Tuning a minibinder against ribonuclease P protein component 1

The surface this binder covers on ribonuclease P protein component 1 runs from acidic strands, across a loop with exposed backbone, to a basic and partly hydrophobic stretch near the C terminus. All structures and binding effects described here come from computation, not from experiments.

The target sequence: MITPRNIFRHELIGLSVRIARSVHRDIQGISGRVVDETRNTLRIEMDDGREITVPKGIAVFHFRTPQGELVEIDGRALVARPEERIKKKFRKP

The starting binder, a helical design of 94 residues: HRRLREREAELIRKILETRRKMRRMYRKLRRGRRMRRRGGSMSERMMRRLEELIQEMQRASFMIGDIDLDDEDALDRAIRILDNKIYKYDRLMQ

Predicted complex (target, then binder):
């Protein structure tokens, strides 16, 4: 199960995503799929083919898991390079 | 315990490889969608196959994110699952 605490280990590319809330209100409600990710941003492709790049720290996201569950994640919890998230704490100290 | 670390390192490499391949497939799919609007080159069947494999890799990567890294059998199973998806990628993208 994906949770706010373990989201950092999961691959976000390919997940359905919606911007639930943002300080930039003009992007609220935008939905699509995650097509790329950097340390500080998600790139989202909308159904009409347009892409936007959203800073993680300014938005709360809803992701749909492959099982169909919706998970709400504050984007500040996702700030890290994807490779760093995958490698982080794979081995307990 | 050294074998466990070697298996973990292999799994990490496979996860990163799978991630690169997913990004490549997404880029190819996006380009194909744009080209179809302009009389483009990629068939609907090929786009569907790309979408299906992307979803397979996403599900595999998602489930692997929760495995017990101290369980050697779980590591081996995860590696085999990713190897299967990478094999499918090689066949599809050839």
């Amino acid at each position: 199960m994906i949770t706010p605490r373990n989201i950092f280990r999961h691959e976000l590319i390919g997940l359905s995503v919606r911007i639930a809330r943002s300080v930039h209100r003009d992007i609220q409600g935008i939905s699509g799929r995650v097509v790329d990710e950097t340390r500080n941003t998600l790139r989202i492709e909308m159904d009409d083919g347009r892409e936007i790049t959203v800073p993680k720290g300014i938005a709360v996201f809803h992701f749909r898991t492959p099982q169909g569950e919706l998970v709400e994640i504050d984007g500040r919890a996702l700030v890290a390079r994807p490779e760093e998230r995958i490698k982080k704490k794979f081995r307990k100290p | 315990h050294r074998r466990l670390r070697e298996r973990e390192a292999e799994l990490i490499r496979k996860i990163l490889e799978t991630r690169r391949k997913m990004r490549r497939m997404y880029r190819k799919l996006r380009r194909g969608r744009r080209m179809r609007r302009r009389g483009g080159s990629m068939s609907e069947r090929m786009m569907r196959r790309l979408e299906e494999l992307i979803q397979e890799m996403q599900r595999a990567s998602f489930m692997i994110g929760d495995i017990d890294l101290d369980d050697e059998d779980a590591l081996d199973r995860a590696i085999r699952i990713l190897d299967n998806k990478i094999y499918k990628y090689d066949r599809l993208m050839q």

Each trial mutates the reference, meaning the best design so far. Mutations always refer to binder residues.

Q: Is Ile15Leu+Gln58Glu favourable for binding? Ile15 rests on target Ile86 and Phe90, while Gln58 hydrogen-bonds to the backbone of target Glu11 and Ile13.

A: Unfavourable, by prediction, and no reliable complex emerges. Glutamate lacks glutamine's hydrogen-bond donor and brings negative charge near target Glu11, a plausible cause.

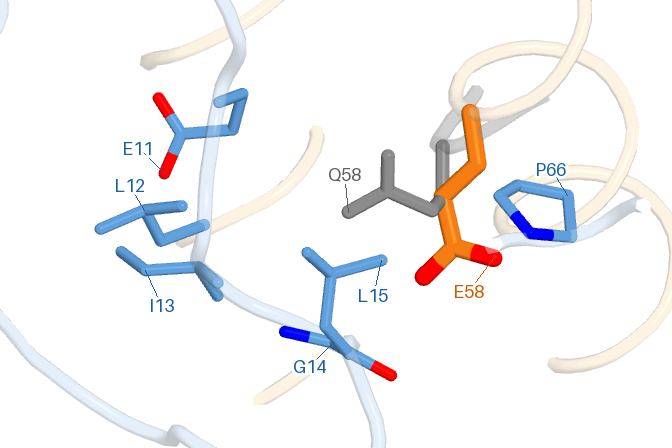
Gln58Glu near target Glu11 and Ile13, with the old side chain gray, the new one orange and target residues blue. The close-ups each come from a single predicted structure, whose polar contacts are dashed; the description keeps to bonds found in a majority of the models.

Q: How does Ile15Met+Gln58Lys+Gly65Glu rank? It changes the same two positions plus Gly65, whose backbone bonds to target Arg9.

A: Below the reference in predicted binding, with its placement uncertain. Lysine may fit the target loop poorly, though any of the three could be responsible.

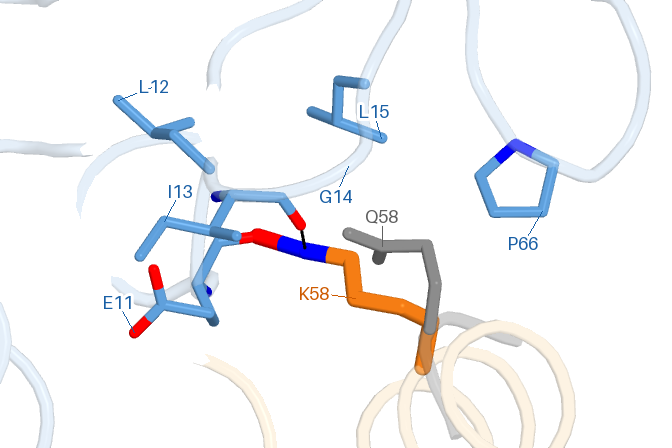
Gln58Lys beside target Glu11, Ile13 and Leu15.

Q: Keep, cut or indifferent on Met63His+Asp70Gln? Neither original residue holds a consistent target contact.

A: Indifferent; modelled binding is flat and the reference stays. His63 only grazes target Gln67 and Gln70 stays free, suggesting both positions are peripheral.

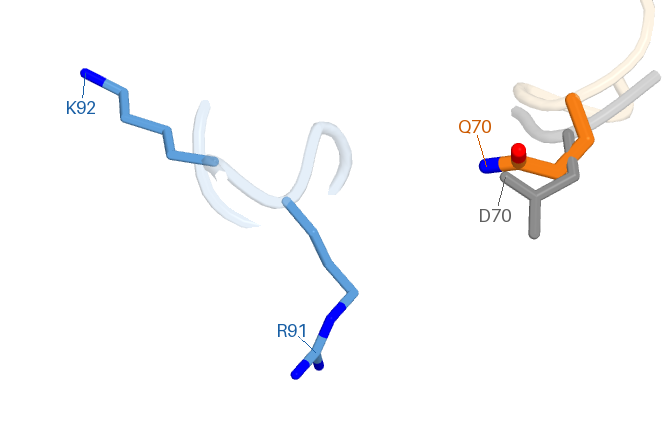
Asp70Gln with target Arg91 and Lys92.

Q: Does Tyr26Gln+Gln58Phe favour binding? Tyr26 lies against target Ile13, Gly14 and Val35, beside the backbone that Gln58 bonds to.

A: It is predicted to be unfavourable, with no dependable pose. Giving up an aromatic surface and a hydrogen-bonding amide could each be costly.

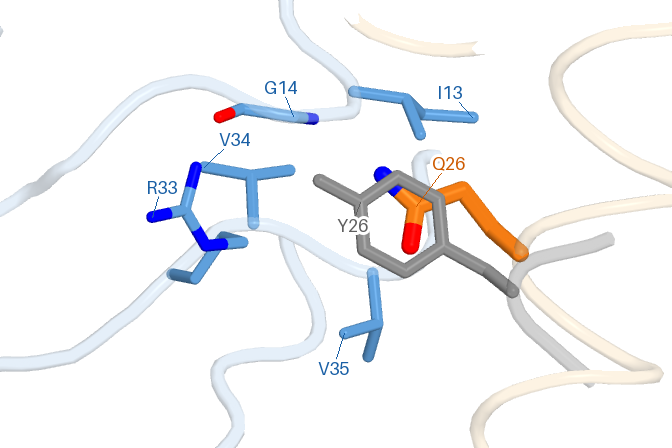
Tyr26Gln beside target Ile13, Gly14 and Val35.

Q: Where does Tyr26Asp+Gln58Trp rank, replacing the same ring and amide?

A: Below the reference in the calculations, again without a clear pose. Aspartate probably suits the nonpolar patch poorly, and tryptophan may crowd the loop.

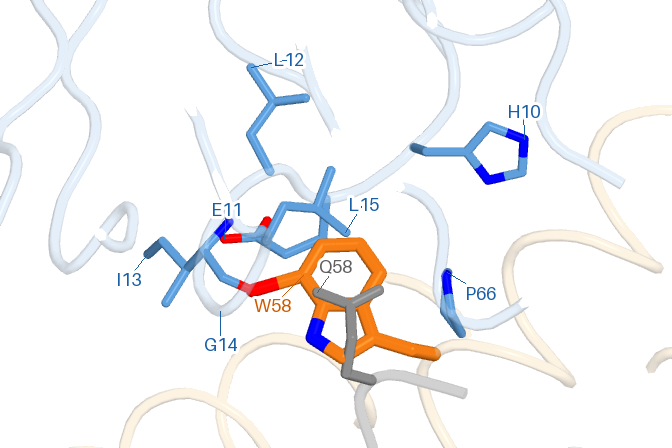
Gln58Trp with the target stretch from His10 to Leu15.

Q: What is the call on Phe62Trp+Leu69Thr+Lys88Glu? Phe62 sits against target Ile2, His10 and Pro66, Leu69 touches target Phe90, and Lys88 has no steady partner.

A: Keep; predicted binding improves, and all three enter the reference. Trp62 adds target Ile7, Leu15 and Thr65, plus a hydrogen bond to target Gln67. Thr69 still meets target Phe90 and Glu88 remains free. The larger ring probably fills its pocket better, though it is not tested alone.

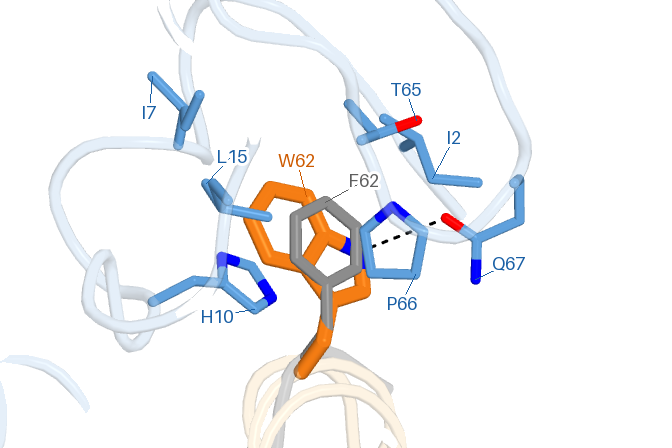
Phe62Trp among target Ile7, His10, Leu15, Pro66 and Gln67.

Q: Is Met22Asn+Asp66Leu favourable or unfavourable? Met22 covers target Glu11 and Ile13, and Asp66 hydrogen-bonds to target His10.

A: Strongly unfavourable in the model, which cannot place the binder reliably. Short, polar asparagine may lose methionine's packing, and leucine's side chain cannot hydrogen-bond.

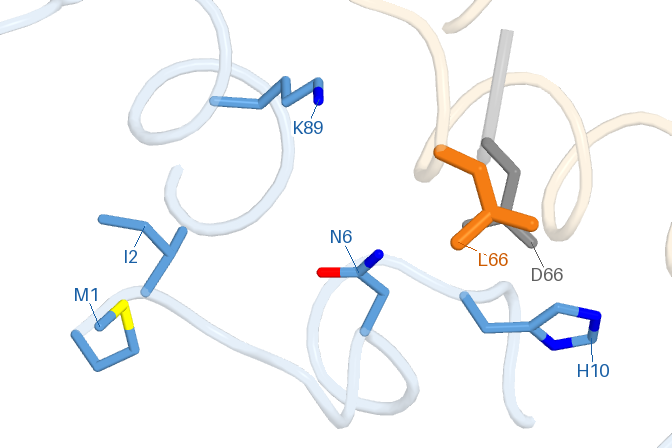
Asp66Leu near target Asn6, His10 and Lys89.

Q: How does Ile12Leu+Gln58Glu+Asp66Ala compare with the reference? Ile12 touches target Phe90, Gln58 bonds to the backbone of target Glu11, and Asp66 to target His10.

A: Far below it in predicted binding, with no trustworthy complex. Glutamate at 58 is again a suspect, alongside the removal of Asp66.

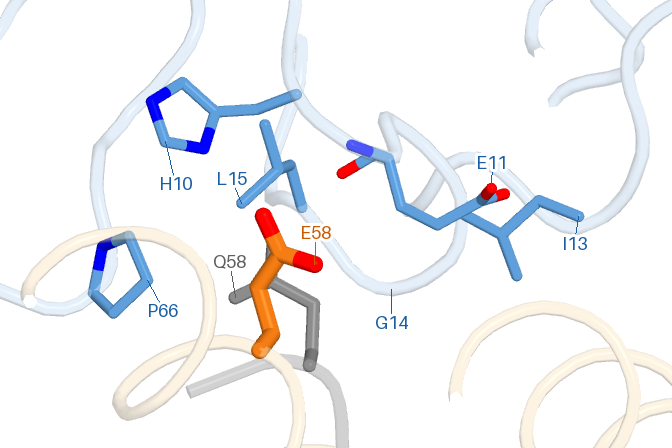
Gln58Glu beside target Glu11, Gly14 and Leu15.

Q: Keep or cut Ile12Leu+Arg30Val+Gly65His? Ile12 meets target Phe90, Arg30 forms a salt bridge with target Glu51 close to target Arg43, and Gly65 brushes target His10 and Lys89.

A: Keep; computed binding improves, and all three carry forward. Leu12 adds target Lys87, Val30 rests on target Val35 and Glu51, and His65 lies against target His10 and Ile86 while its backbone bonds to target Lys89. Extra packing and relief of the repulsion between arginines may both contribute.

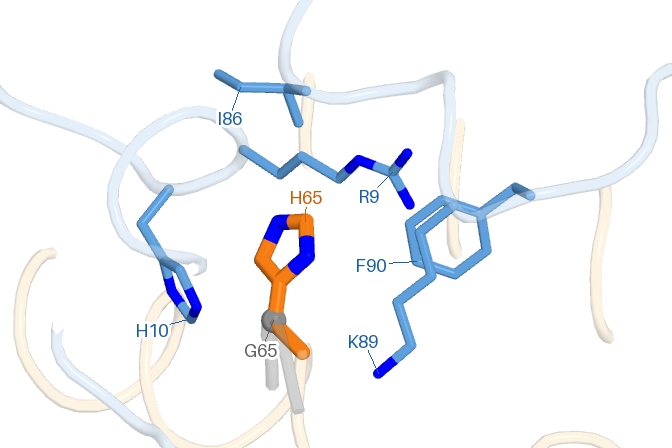
Gly65His with target His10, Ile86 and Lys89.

Q: Is Glu8Leu+Met22Glu favourable? Glu8 touches target Phe90 and pairs with target Arg91, while Met22 lies over target Glu11 and Ile13.

A: Highly unfavourable, the prediction says, and the pose is unresolved. Leucine cannot form the salt bridge, and Glu22 would probably repel target Glu11.

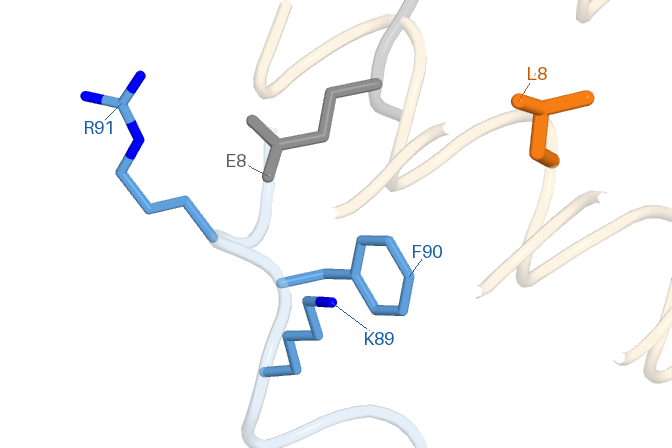
Glu8Leu near target Phe90 and Arg91, with the variant laid onto the earlier design's pose.

Q: Where does Ile15Leu+Arg37His rank? Ile15 contacts target Phe90, and Arg37, in a binder loop, bonds to the backbone of target Asp48.

A: Far above the reference in predicted binding, so both are adopted. Binder Leu15 still meets target Phe90, His37 has no steady contact, and binder Trp62 trades a hydrogen bond to target Glu11 for one to target Gln67. These small shifts do not explain so large a gain. The result does cast further suspicion on Gln58Glu in the first trial.

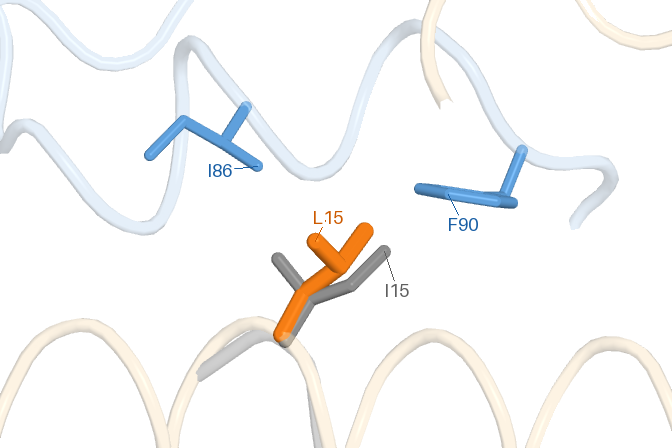
Ile15Leu beside target Ile86 and Phe90.

Q: What is the call on Glu8Lys+Leu16Tyr+Ile67Leu? Glu8 leans on target Arg91 and Leu16 on target Glu83, while Ile67's backbone bonds to target Lys89.

A: Cut; expected binding worsens sharply, with no convincing pose. Lysine may be repelled by target Arg91, and tyrosine may be too bulky.

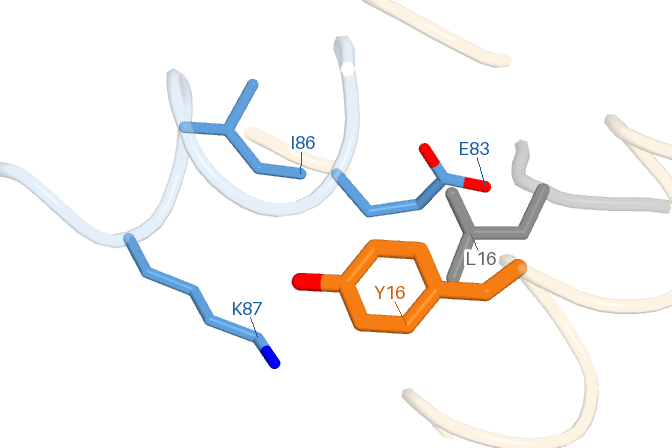
Leu16Tyr near target Glu83, Ile86 and Lys87.

Q: Does Arg59Phe+Thr69Asp favour binding? Arg59 skims target Pro66, and Thr69 rests on target Phe90 from a binder loop.

A: It is computed to be very unfavourable, leaving the binder's position uncertain. A carboxylate may sit badly against the target's ring, though Phe59 could also interfere.

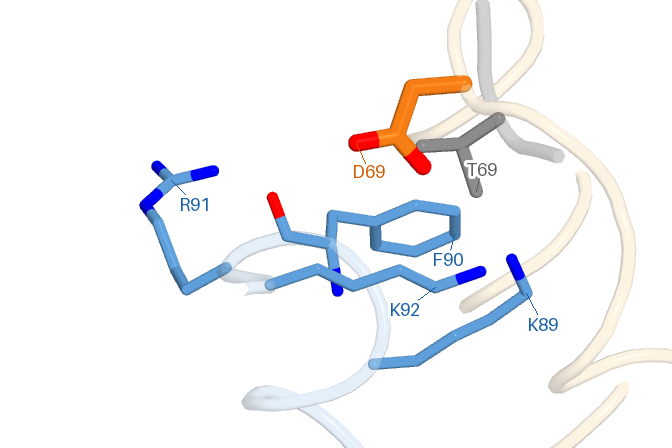
Thr69Asp with target Lys89, Phe90 and Arg91.

Q: How does Ser41Arg+Met46Gln+His65Gln rank? Ser41 and Met46 make no lasting target contact, whereas His65 lies against target His10 and Lys89.

A: Below the reference, as modelled. Gln65 gains hydrogen bonds to the backbone of target Arg9 and Ile86, but binder Gln58 loses its bond to target Ile13. The new bonds may not repay that loss and the missing ring, or the other mutations may act indirectly.

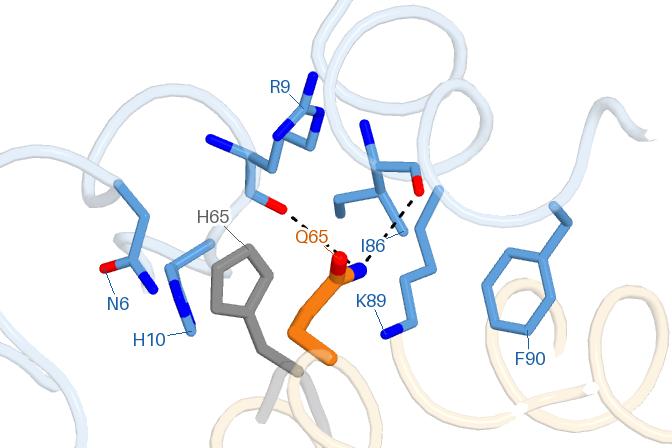
His65Gln among target Arg9, His10, Ile86 and Lys89.

Q: Keep, cut or indifferent on Ser61Arg+Trp62Asn? Ser61 just reaches target Glu11, and Trp62 nestles among target Ile7, His10, Leu15, Thr65 and Pro66.

A: Cut; predicted binding falls steeply and no reliable complex appears. Asparagine probably leaves the pocket underfilled, while arginine may crowd the interface.

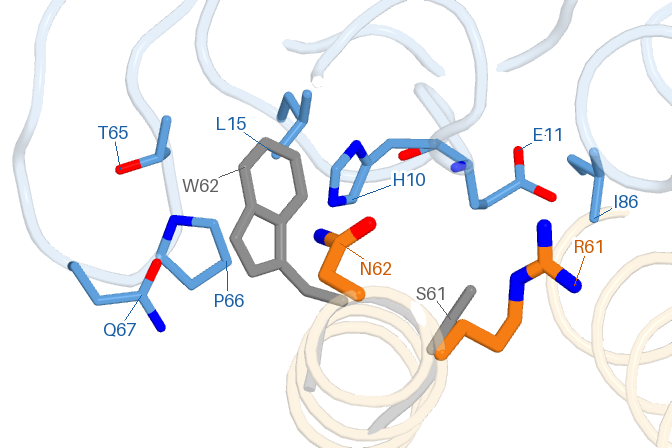
Ser61Arg+Trp62Asn near target His10, Glu11 and Pro66, with the variant laid onto the earlier design's pose.

Q: Is Met22Leu+Arg33Asn favourable or unfavourable? Met22 contacts target Glu11 and Ile13, and binder Arg33 forms a salt bridge with target Glu45.

A: Strongly unfavourable by prediction, without a settled pose. Asparagine gives up the charge pair, and branched leucine may not fit where flexible methionine does.

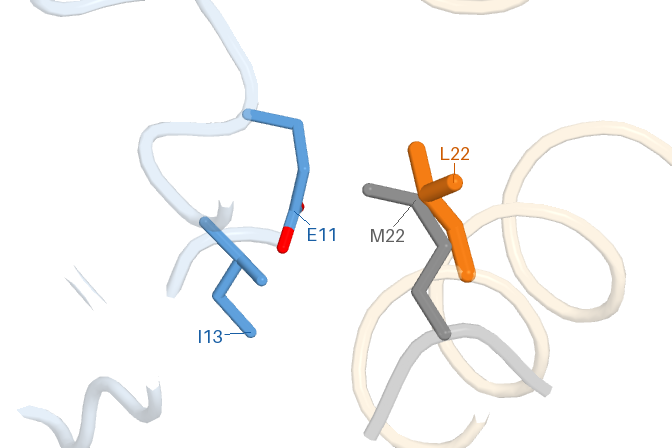
Met22Leu beside target Glu11 and Ile13.

Q: Where does Glu8Asp+Arg19Tyr+Val30Lys stand? Glu8 touches target Arg91 and Val30 target Glu51. Arg19 pairs with target Glu11, rests on target Pro82 and bonds to the backbone of target Glu37.

A: Far below the reference in computed binding, with its placement in doubt. Tyrosine cannot reproduce arginine's charged network, a likely cause, and Lys30 may add repulsion from target Arg43.

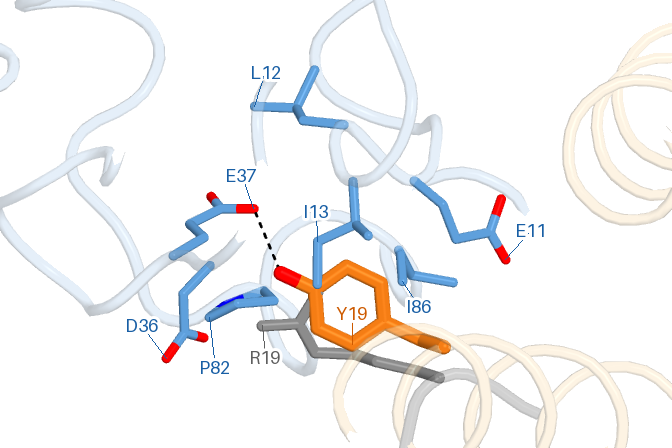
Arg19Tyr among target Glu11, Glu37 and Pro82.

Q: Keep or cut Val30Arg+Gln55Glu? Val30 meets target Glu51, while Gln55 hydrogen-bonds to target Arg33 and the backbone of target Gly14.

A: Cut; modelled binding is much worse. Arg30 regains its salt bridge with target Glu51 but again sits near target Arg43, and Glu55 holds no steady contact. Repulsion and lost hydrogen bonds apparently outweigh the restored pair.

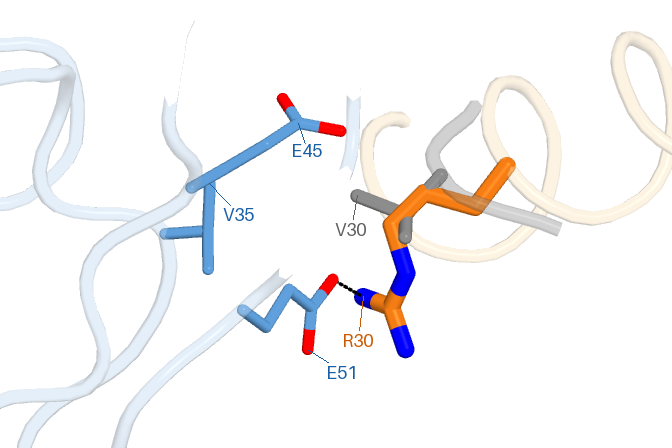
Val30Arg with target Val35, Glu45 and Glu51.

Q: Is Glu8Asp+Leu11His+Tyr26Phe favourable? Glu8 touches target Arg91, Leu11 target Phe90, and Tyr26 target Ile13, Gly14 and Val35.

A: It looks neutral in the prediction, so the reference stays. Asp8 and His11 both contact target Phe90, and Phe26 keeps tyrosine's partners while adding target Arg33. The ring at 26 seems to matter more than its hydroxyl.

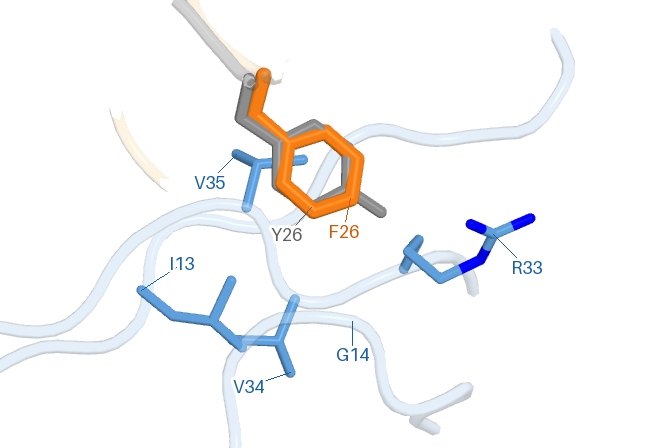
Tyr26Phe beside target Ile13, Gly14, Arg33 and Val35.

The best design overall carries Ile12Leu+Ile15Leu+Arg30Val+Arg37His+Phe62Trp+Gly65His+Leu69Thr+Lys88Glu. It is predicted to bind far better than the start, with a confidently modelled interface.

Its sequence: HRRLREREAELLRKLLETRRKMRRMYRKLVRGRRMRHRGGSMSERMMRRLEELIQEMQRASWMIHDIDTDDEDALDRAIRILDNKIYEYDRLMQ

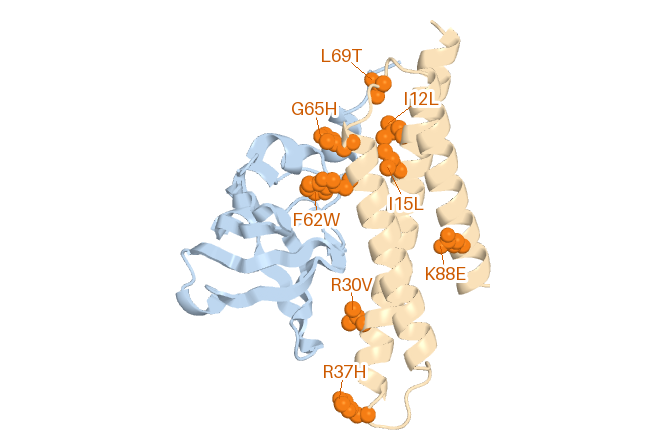
The final complex, with the target pale blue, the binder pale orange and side chains that differ from the start as orange spheres.

What does this target want from a binder? Because mutations come in groups, each preference is an inference. On the binder's second helix, the predictions favour a large aromatic at 62, with tryptophan reaching into the pocket around target His10 and Pro66, and histidine nearby at 65. They also favour glutamines at 55 and 58 to hydrogen-bond with exposed target backbone. Every variant that replaces either glutamine ranks lower.

On the first helix, the predictions favour leucines at 12 and 15 against target Phe90, methionine at 22 and an aromatic ring at 26 over target Ile13, and a small nonpolar residue at 30. Arginines at binder positions 19 and 33 complement target Glu11 and Glu45, while an acidic residue at 8 suits the area around target Arg91.

The changes to avoid, by these predictions, are negative charge at binder positions 22, 26, 55, 58 and 69, positive charge at 8 and 30, and small polar replacements for the rings at 26 and 62.